# Side-chain swaps in a minibinder against GlpE

The target was the thiosulfate sulfurtransferase GlpE.

Target sequence: MTQHQPLLTPATDAGDRVAAGAFLVDDRSAGGRASAGAIPGATVTDREDLDAIFGSVAAPAVSLDTPIVVVCGSERGSGPVAEALAARGYTNVSHVEGGFPAWRDAGLPAEPGADAEGEPASSGPHEPVRQRA

Starting binder sequence: PNYAKAFEKLPPQDKLIFEAVLRIVIRGIKRGRAREIYRENRREFQRSEPLRILLKLVERIIEEGEKALQ

Predicted complex (target, then binder):
């Protein structure tokens, strides 16, 4: 029985996993999110904070079978993060082929960034009762 | 506000999100990064009333932690 390897999946598979409750981590820089767009529902973090979120090999902070999806600007960014999680003992880790651009191109939930200025995707009607309390 | 009740109302995915953000915020207090981390993640706490309540807890923890460093 081989150890679980992180899966590199199409964006649509990642979207399905997140819709089913997977823990979505956005490992992009603040600049990358500002320019390319944000992902609603993602926890935004740096690689240096992985132990804070997930714990160490000896003391995992999240159940090891939790489905986790990692998104970066590309699989070159998310691959090392996904491998680090697998090394911590997580058995259900995946990341997105083509990164955030593939996520956006698949029509998954995304807020526009500065590069998409002029697109109305995130500027739809406010819910009438969502005023700040 | 009753923070424990708000947490118990969260779906499991949202419990994970809250706990993850709280942990990185706390780690960020001594590094001077807590408010940046809060700003980067605060929108995700607008999705439901229990999350909005818990965001207030995160704000209080930042304020108290920063005060403790003075």
């Amino acid at each position: 029985m081989t150890q679980h390897q992180p899966l590199l999946t199409p964006a649509t598979d990642a979207g399905d996993r997140v819709a089913a409750g997977a823990f979505l981590v956005d490992d992009r820089s603040a600049g990358g999110r500002a320019s390319a767009g944000a992902i609603p529902g993602a926890t935004v973090t740096d690689r240096e904070d992985l132990d804070a979120i997930f714990g160490s090999v000896a003391a995992p902070a999240v159940s090891l079978d939790t489905p986790i999806v990692v998104v970066c600007g590309s699989e070159r960014g998310s691959g090392p993060v996904a491998e680090a999680l697998a090394a911590r003992g997580y058995t259900n880790v995946s990341h997105v082929e083509g990164g955030f651009p593939a996520w956006r191109d698949a029509g998954l939930p995304a807020e526009p960034g500065a590069d998409a200025e002029g697109e109305p995707a995130s500027s739809g009607p406010h819910e009438p009762v969502r005023q700040r309390a | 506000p009753n923070y424990a009740k708000a947490f118990e109302k969260l779906p499991p995915q949202d419990k994970l999100i809250f706990e993850a953000v709280l942990r990185i915020v706390i780690r960020g207090i001594k590094r001077g990064r807590a408010r940046e981390i809060y700003r980067e993640n605060r929108r995700e706490f607008q999705r439901s009333e229990p999350l909005r309540i818990l965001l207030k807890l995160v704000e209080r923890i930042i304020e108290e932690g920063e005060k403790a460093l003075q």

Every structure and every change in binding described here was predicted by computation, and none was measured.

## Helix 4 and the polar contacts of helix 3

The first trial put glutamine in place of the binder's Arg52, and the modelled interface was essentially unchanged. Neither side chain kept a steady hold on the target from this spot on helix 4, which probably explains the indifference. The starting design remained the template, the best design so far, on which the next swap was made.

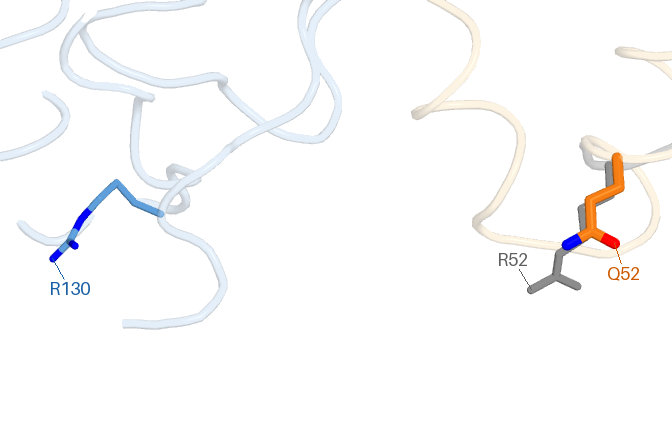
Glutamine (orange) in place of the binder's Arg52 (gray), with the target's Arg130 in blue. Only one of the repeated predictions is pictured each time, with dashes for its possible hydrogen bonds; a bond that most other predictions lack is treated as absent in the text.

With asparagine in place of Glu40 and aspartate in place of Asn41, both on binder helix 3, the modelled interface deteriorated sharply. Glu40 had formed a salt bridge with the target's Arg33, Asn41 had hydrogen-bonded to the backbone of target Val44, and both had leaned on that valine. The variant could not be placed reliably. Aspartate lacks asparagine's hydrogen-bond donor, which may have mattered, but the swaps were not separated.

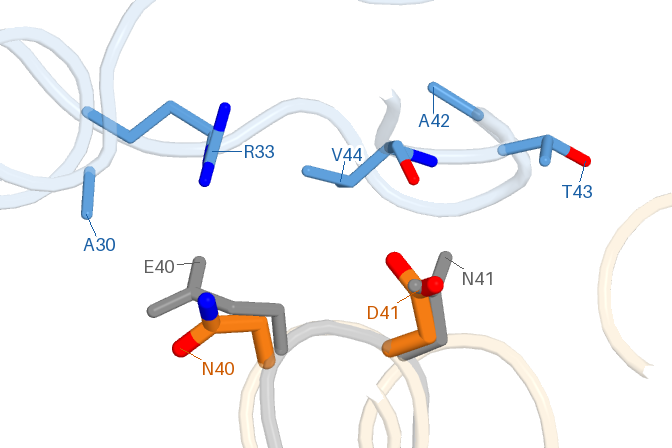
Asparagine and aspartate in place of binder Glu40 and Asn41, laid onto the template's pose near target Arg33, Thr43 and Val44.

## Helix 2 and its neighbours

Tryptophan in place of the binder's Leu16 made the modelled interface much worse. The leucine, on helix 2, had nestled against the target's Phe23, on a strand, and Val62, in a loop. No dependable pose emerged for the variant; the large indole may simply not have fitted there.

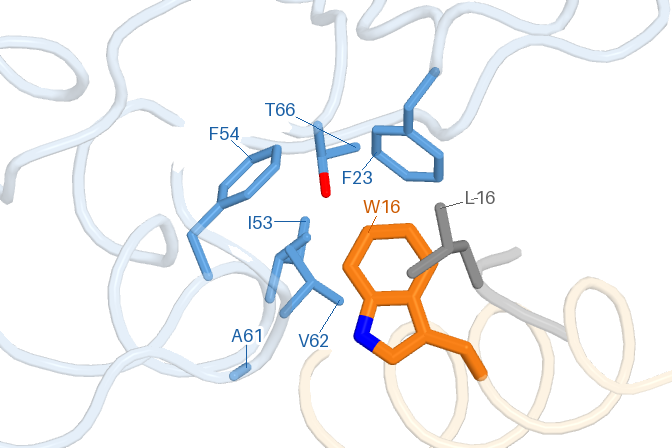
Tryptophan in place of binder Leu16, with target Phe23, Ile53, Phe54 and Val62.

Next came alanine in place of binder Ile24, with glutamine in place of Glu40, and the modelled interface deteriorated greatly. Ile24 had rested on the target's Asp49 and Ile53, while Glu40 had paired with its Arg33. The swaps removed bulk at one site and charge at the other, but with the new pose uncertain, neither could be singled out.

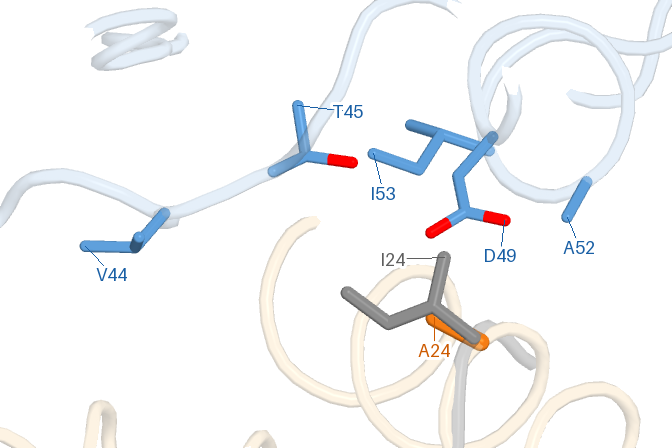
Alanine in place of binder Ile24, overlaid on the template's pose beside target Asp49, Ala52 and Ile53.

Methionine in place of the binder's Arg27, together with lysine in place of its Arg33, worsened the modelled interface. Both arginines had faced an acidic stretch of the target: Arg27 had paired with Asp49 and bonded to the Glu48 backbone, and binder Arg33, on helix 3, had paired with Asp46. Poorer charge pairing was a plausible cause, although the variant's position was too uncertain to confirm it.

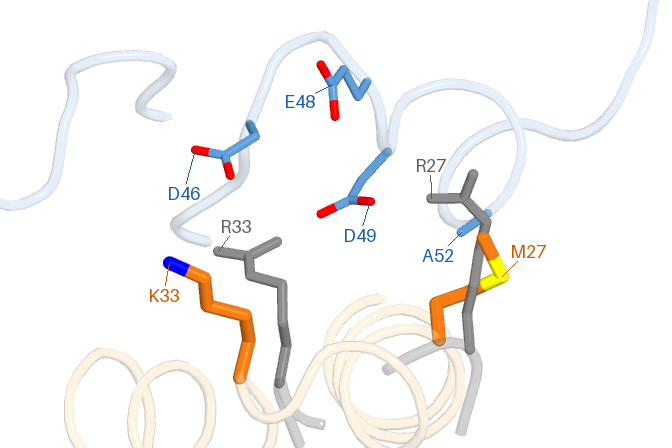
Methionine and lysine in place of binder Arg27 and Arg33, with target Asp46, Glu48 and Asp49.

When glutamate stood in place of binder Leu16, the modelled interface deteriorated severely, and no convincing arrangement of the chains was found. A carboxylate would be costly to bury against the target's Phe23 and Val62. Taken with the tryptophan result, this suggested a site suited to a nonpolar side chain of moderate size.

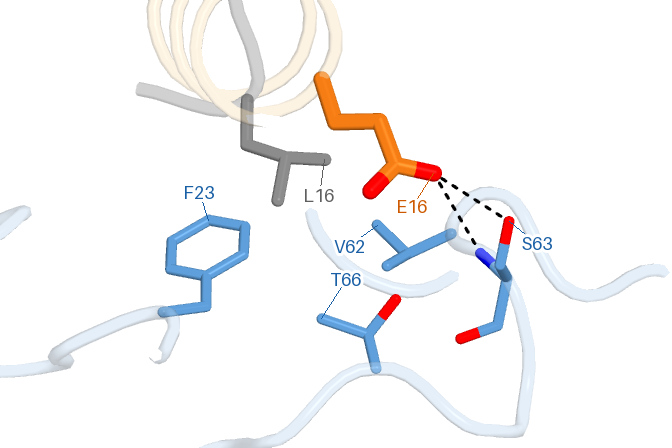
Glutamate in place of binder Leu16, near target Phe23, Val62, Ser63 and Thr66.

The following trial combined phenylalanine in place of Ile17 with leucine in place of Ile24, both on binder helix 2. The modelled interface improved greatly. Ile17 had lain against target Phe23, whereas Phe17 settled on the loop residue Thr43. Leu24 kept the contacts with target Asp49 and Ile53 and added Thr45. Nearby, binder Arg23 traded a backbone hydrogen bond from target Ala52 to Ala61 and came to rest on Ile53, while binder Arg31 lost its salt bridge to target Glu48. Better coverage of the threonine-bearing loop may explain the gain, though the credit belonged to the pair. This variant became the template.

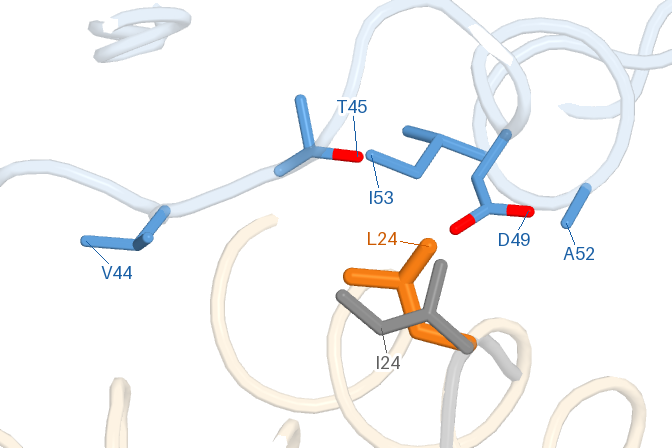
Leucine in place of binder Ile24, with target Thr45, Asp49 and Ile53.

Isoleucine in place of binder Leu24, along with lysine in place of Glu44, gave a poorer modelled interface. Position 24 touched the same target residues as before. Lys44 kept the hydrogen bond to the backbone of target Gly41, but its packing moved from Pro40 to Gly41. Binder Gln13 and Arg23 also lost their backbone bonds to target Ala22 and Ala61, respectively, hinting at a wider shift that either swap could have caused.

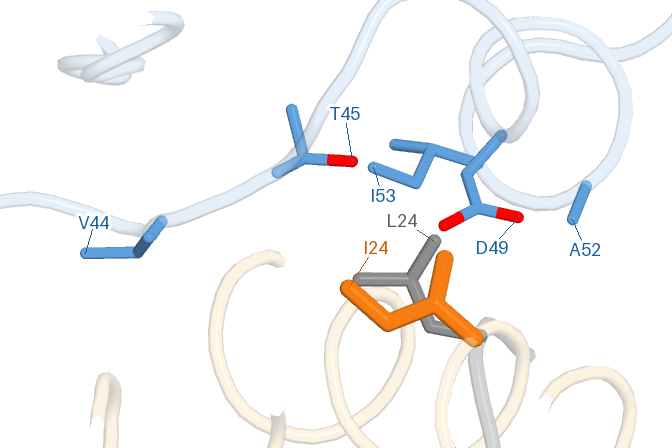
Isoleucine in place of binder Leu24, beside target Thr45, Asp49 and Ile53.

Valine in place of the binder's Arg23 brought a large deterioration in the modelled interface. The arginine had stretched across target Ala52 and Ile53 and hydrogen-bonded to the backbones of Ile53 and Ala61. Valine has neither that reach nor side-chain donors, which probably explains why the variant found no clear docking position.

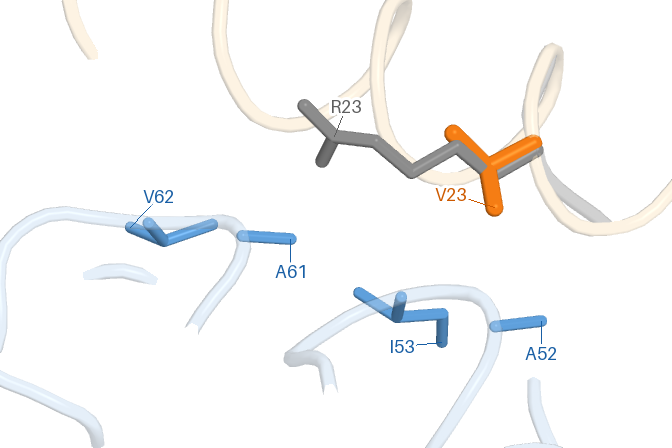
Valine in place of binder Arg23, with target Ala52, Ile53, Ala61 and Val62.

With isoleucine in place of Ala20 and histidine in place of Arg47 in the binder, the modelled interface was far worse. Ala20 had sat against target Ile53, while Arg47, on helix 3, had only grazed target Gly41. Crowding at position 20 seemed the likelier cause, but a double swap without a trustworthy pose could not establish it.

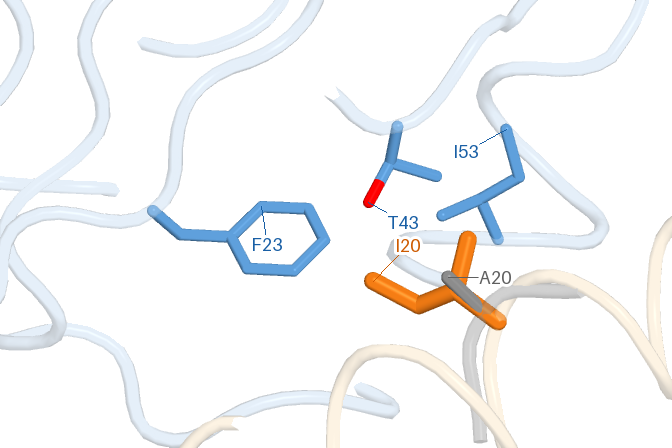
Isoleucine in place of binder Ala20, near target Phe23, Thr43 and Ile53.

## The polar edges of the interface

Lysine in place of binder Arg31 was tried with asparagine in place of Glu40, and the modelled interface improved. Arg31 had formed a salt bridge with target Asp49, which Lys31 only brushed. Asn40 replaced the salt bridge to target Arg33 with a hydrogen bond and close packing, and stayed against Val44. Binder Gln13 gained a bond to the backbone of target Val18, although binder Arg27 lost its pairing with target Asp49 and Glu44 approached the target's like-charged Glu111. These mixed changes did not readily explain the gain. Both swaps passed into the template.

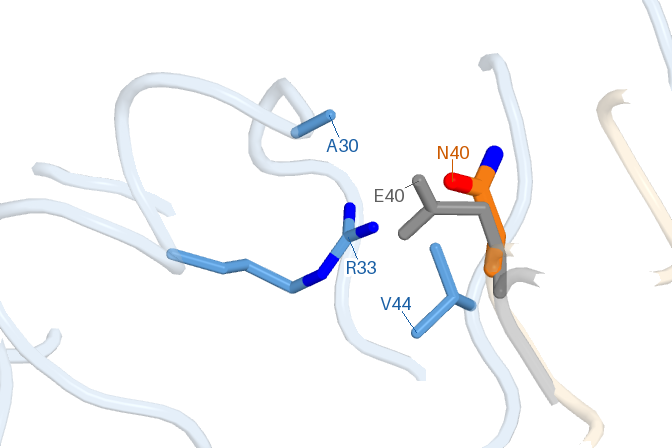
Asparagine in place of binder Glu40, with target Ala30, Arg33 and Val44.

Serine in place of binder Gln13, combined with leucine in place of Glu44, caused the modelled interface to deteriorate steeply. Gln13 had bonded to the backbones of target Val18 and Ala22 and lain over Gly21; serine scarcely reached Gly21. Leu44 touched target Gly41 but gave up the hydrogen bond to it and the contact with Pro40. The lost backbone bonds probably outweighed the restored salt bridge from binder Arg27 to target Asp49, though each swap's share was unknown.

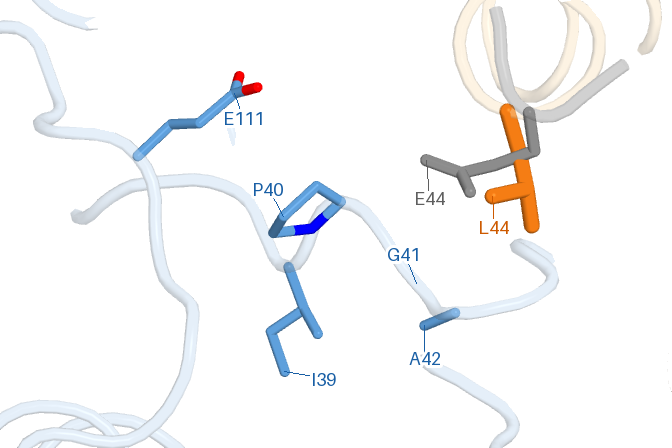
Leucine in place of binder Glu44, beside target Pro40, Gly41 and Glu111.

## Along helix 2 and its flanks

The next trial put methionine in place of binder Leu10 and isoleucine in place of Arg23. The modelled interface deteriorated heavily. Leu10, in a loop, had made no lasting contact, whereas Arg23 had covered target Ala52 and bonded to the Ile53 backbone. Suspicion therefore fell on position 23, although the variant's placement was unresolved.

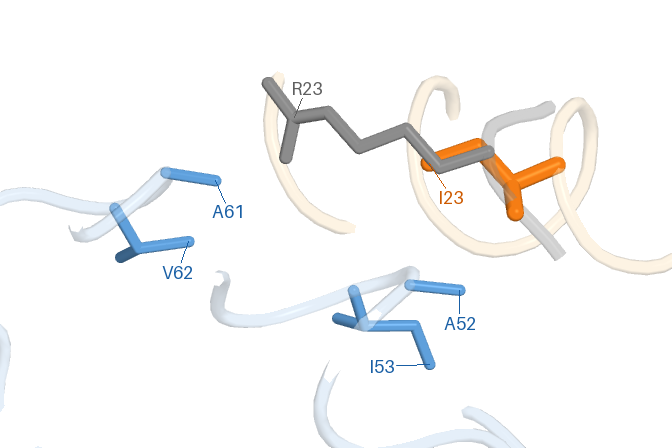
Isoleucine in place of binder Arg23, with target Ala52, Ile53, Ala61 and Val62.

Histidine in place of the binder's Phe17 left the modelled interface much poorer. Histidine still lay against target Thr43 and even hydrogen-bonded to it, and other contacts appeared, including the salt bridge from binder Arg27 to target Asp49. The contacts thus did not account for the result. One possibility is that stripping water from the polar ring cost more than its new bond repaid.

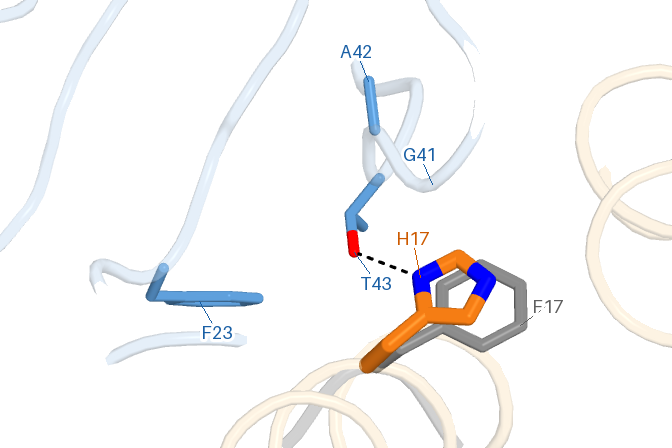
Histidine in place of binder Phe17, near target Phe23, Gly41, Ala42 and Thr43.

Isoleucine in place of binder Arg23 was then tried alone, and the modelled interface deteriorated greatly, with no reliable pose. This swap was therefore damaging without any change at position 10. Like valine, isoleucine could offer nonpolar surface to target Ala52 but no hydrogen bond to the Ile53 backbone, the likely shortcoming of both.

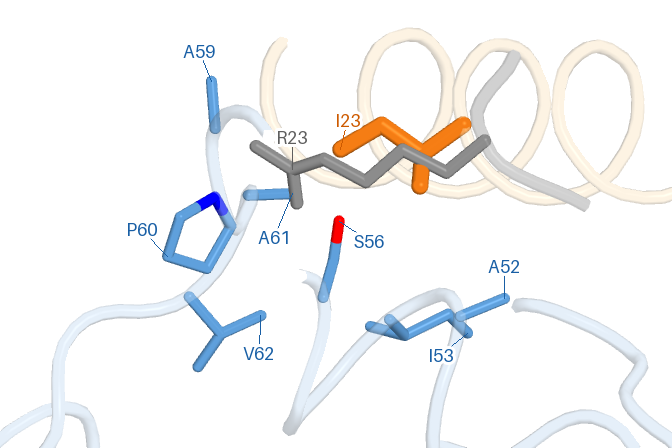
Isoleucine in place of binder Arg23, among target Ala52, Ile53, Ser56, Pro60 and Ala61.

With serine in place of the binder's Leu24, the modelled interface improved. Leucine had touched target Thr45, Asp49 and Ile53, and serine kept only Ile53. Binder Arg23, however, gained a bond to the backbone of target Ala52 and a contact with Ala61, while binder Ala20 parted from target Phe23. The smaller residue may have let the helix settle in a way that suited Arg23, and a hydroxyl may be a better neighbour for the target's Asp49. Ser24 was carried into the template.

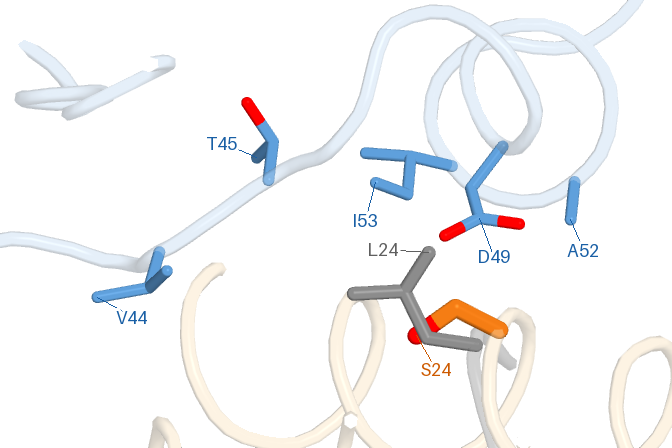
Serine in place of binder Leu24, with target Thr45, Asp49, Ala52 and Ile53.

Arginine in place of binder Gln13, together with aspartate in place of Glu44, made the modelled interface deteriorate. Arg13 preserved the contacts with target Gly21 and Ala22 and added a backbone bond to Val18. The shorter Asp44 still bonded to the backbone of target Gly41 but no longer reached Pro40. That lost packing, or the cost of ordering a long arginine, might have been responsible; the trial could not distinguish them.

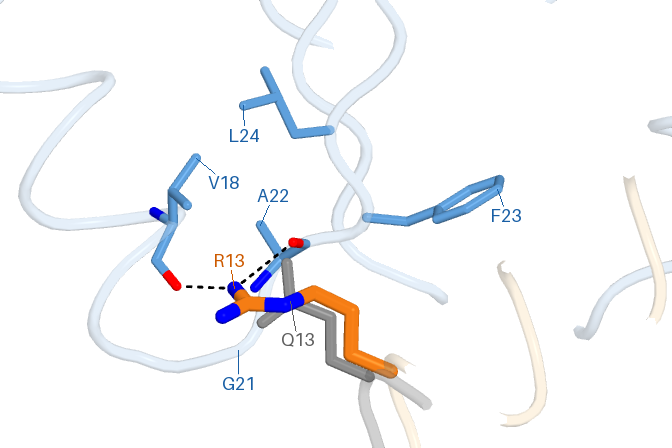
Arginine in place of binder Gln13, beside target Val18, Gly21 and Ala22.

## The interface as a whole

The best design carried phenylalanine in place of Ile17, serine in place of Ile24, lysine in place of Arg31 and asparagine in place of Glu40. Its modelled interface was far better than that of the starting design, and its pose was predicted with confidence.

Final binder sequence: PNYAKAFEKLPPQDKLFFEAVLRSVIRGIKKGRAREIYRNNRREFQRSEPLRILLKLVERIIEEGEKALQ

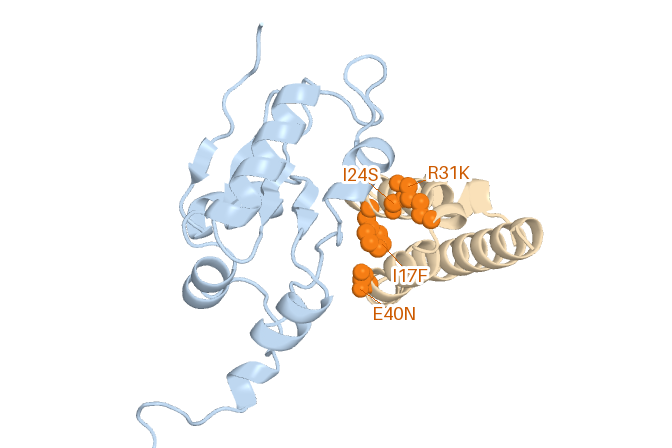
The final complex, with the target pale blue, the binder pale orange and the side chains that differ from the start as orange spheres.

The predictions favored a closely fitted nonpolar face on binder helix 2: leucine at 16 against target Phe23 and Val62, phenylalanine at 17 against Thr43, and probably a small residue at 20 against Ile53. Position 24 did not need bulk, since serine outperformed leucine there.

Around that face, they favored side chains that hydrogen-bond to the target's backbone. Binder Arg23, reaching target Ala52 and Ile53, was the clearest case. Binder Gln13, Asn41 and Glu44 did similar work at target Ala22, Val44 and Gly41, though their evidence came only from paired swaps. Paired swaps also supported keeping binder Arg27 and Arg33 near the target's acidic stretch, and using Lys31 together with the neutral Asn40.

The predictions argued against a very large or acidic residue at binder position 16, histidine at 17, and short, branched nonpolar residues at 23. They also cautioned against chasing salt bridges or extra hydrogen bonds for their own sake, since the modelled interface sometimes improved on losing them and deteriorated on gaining them.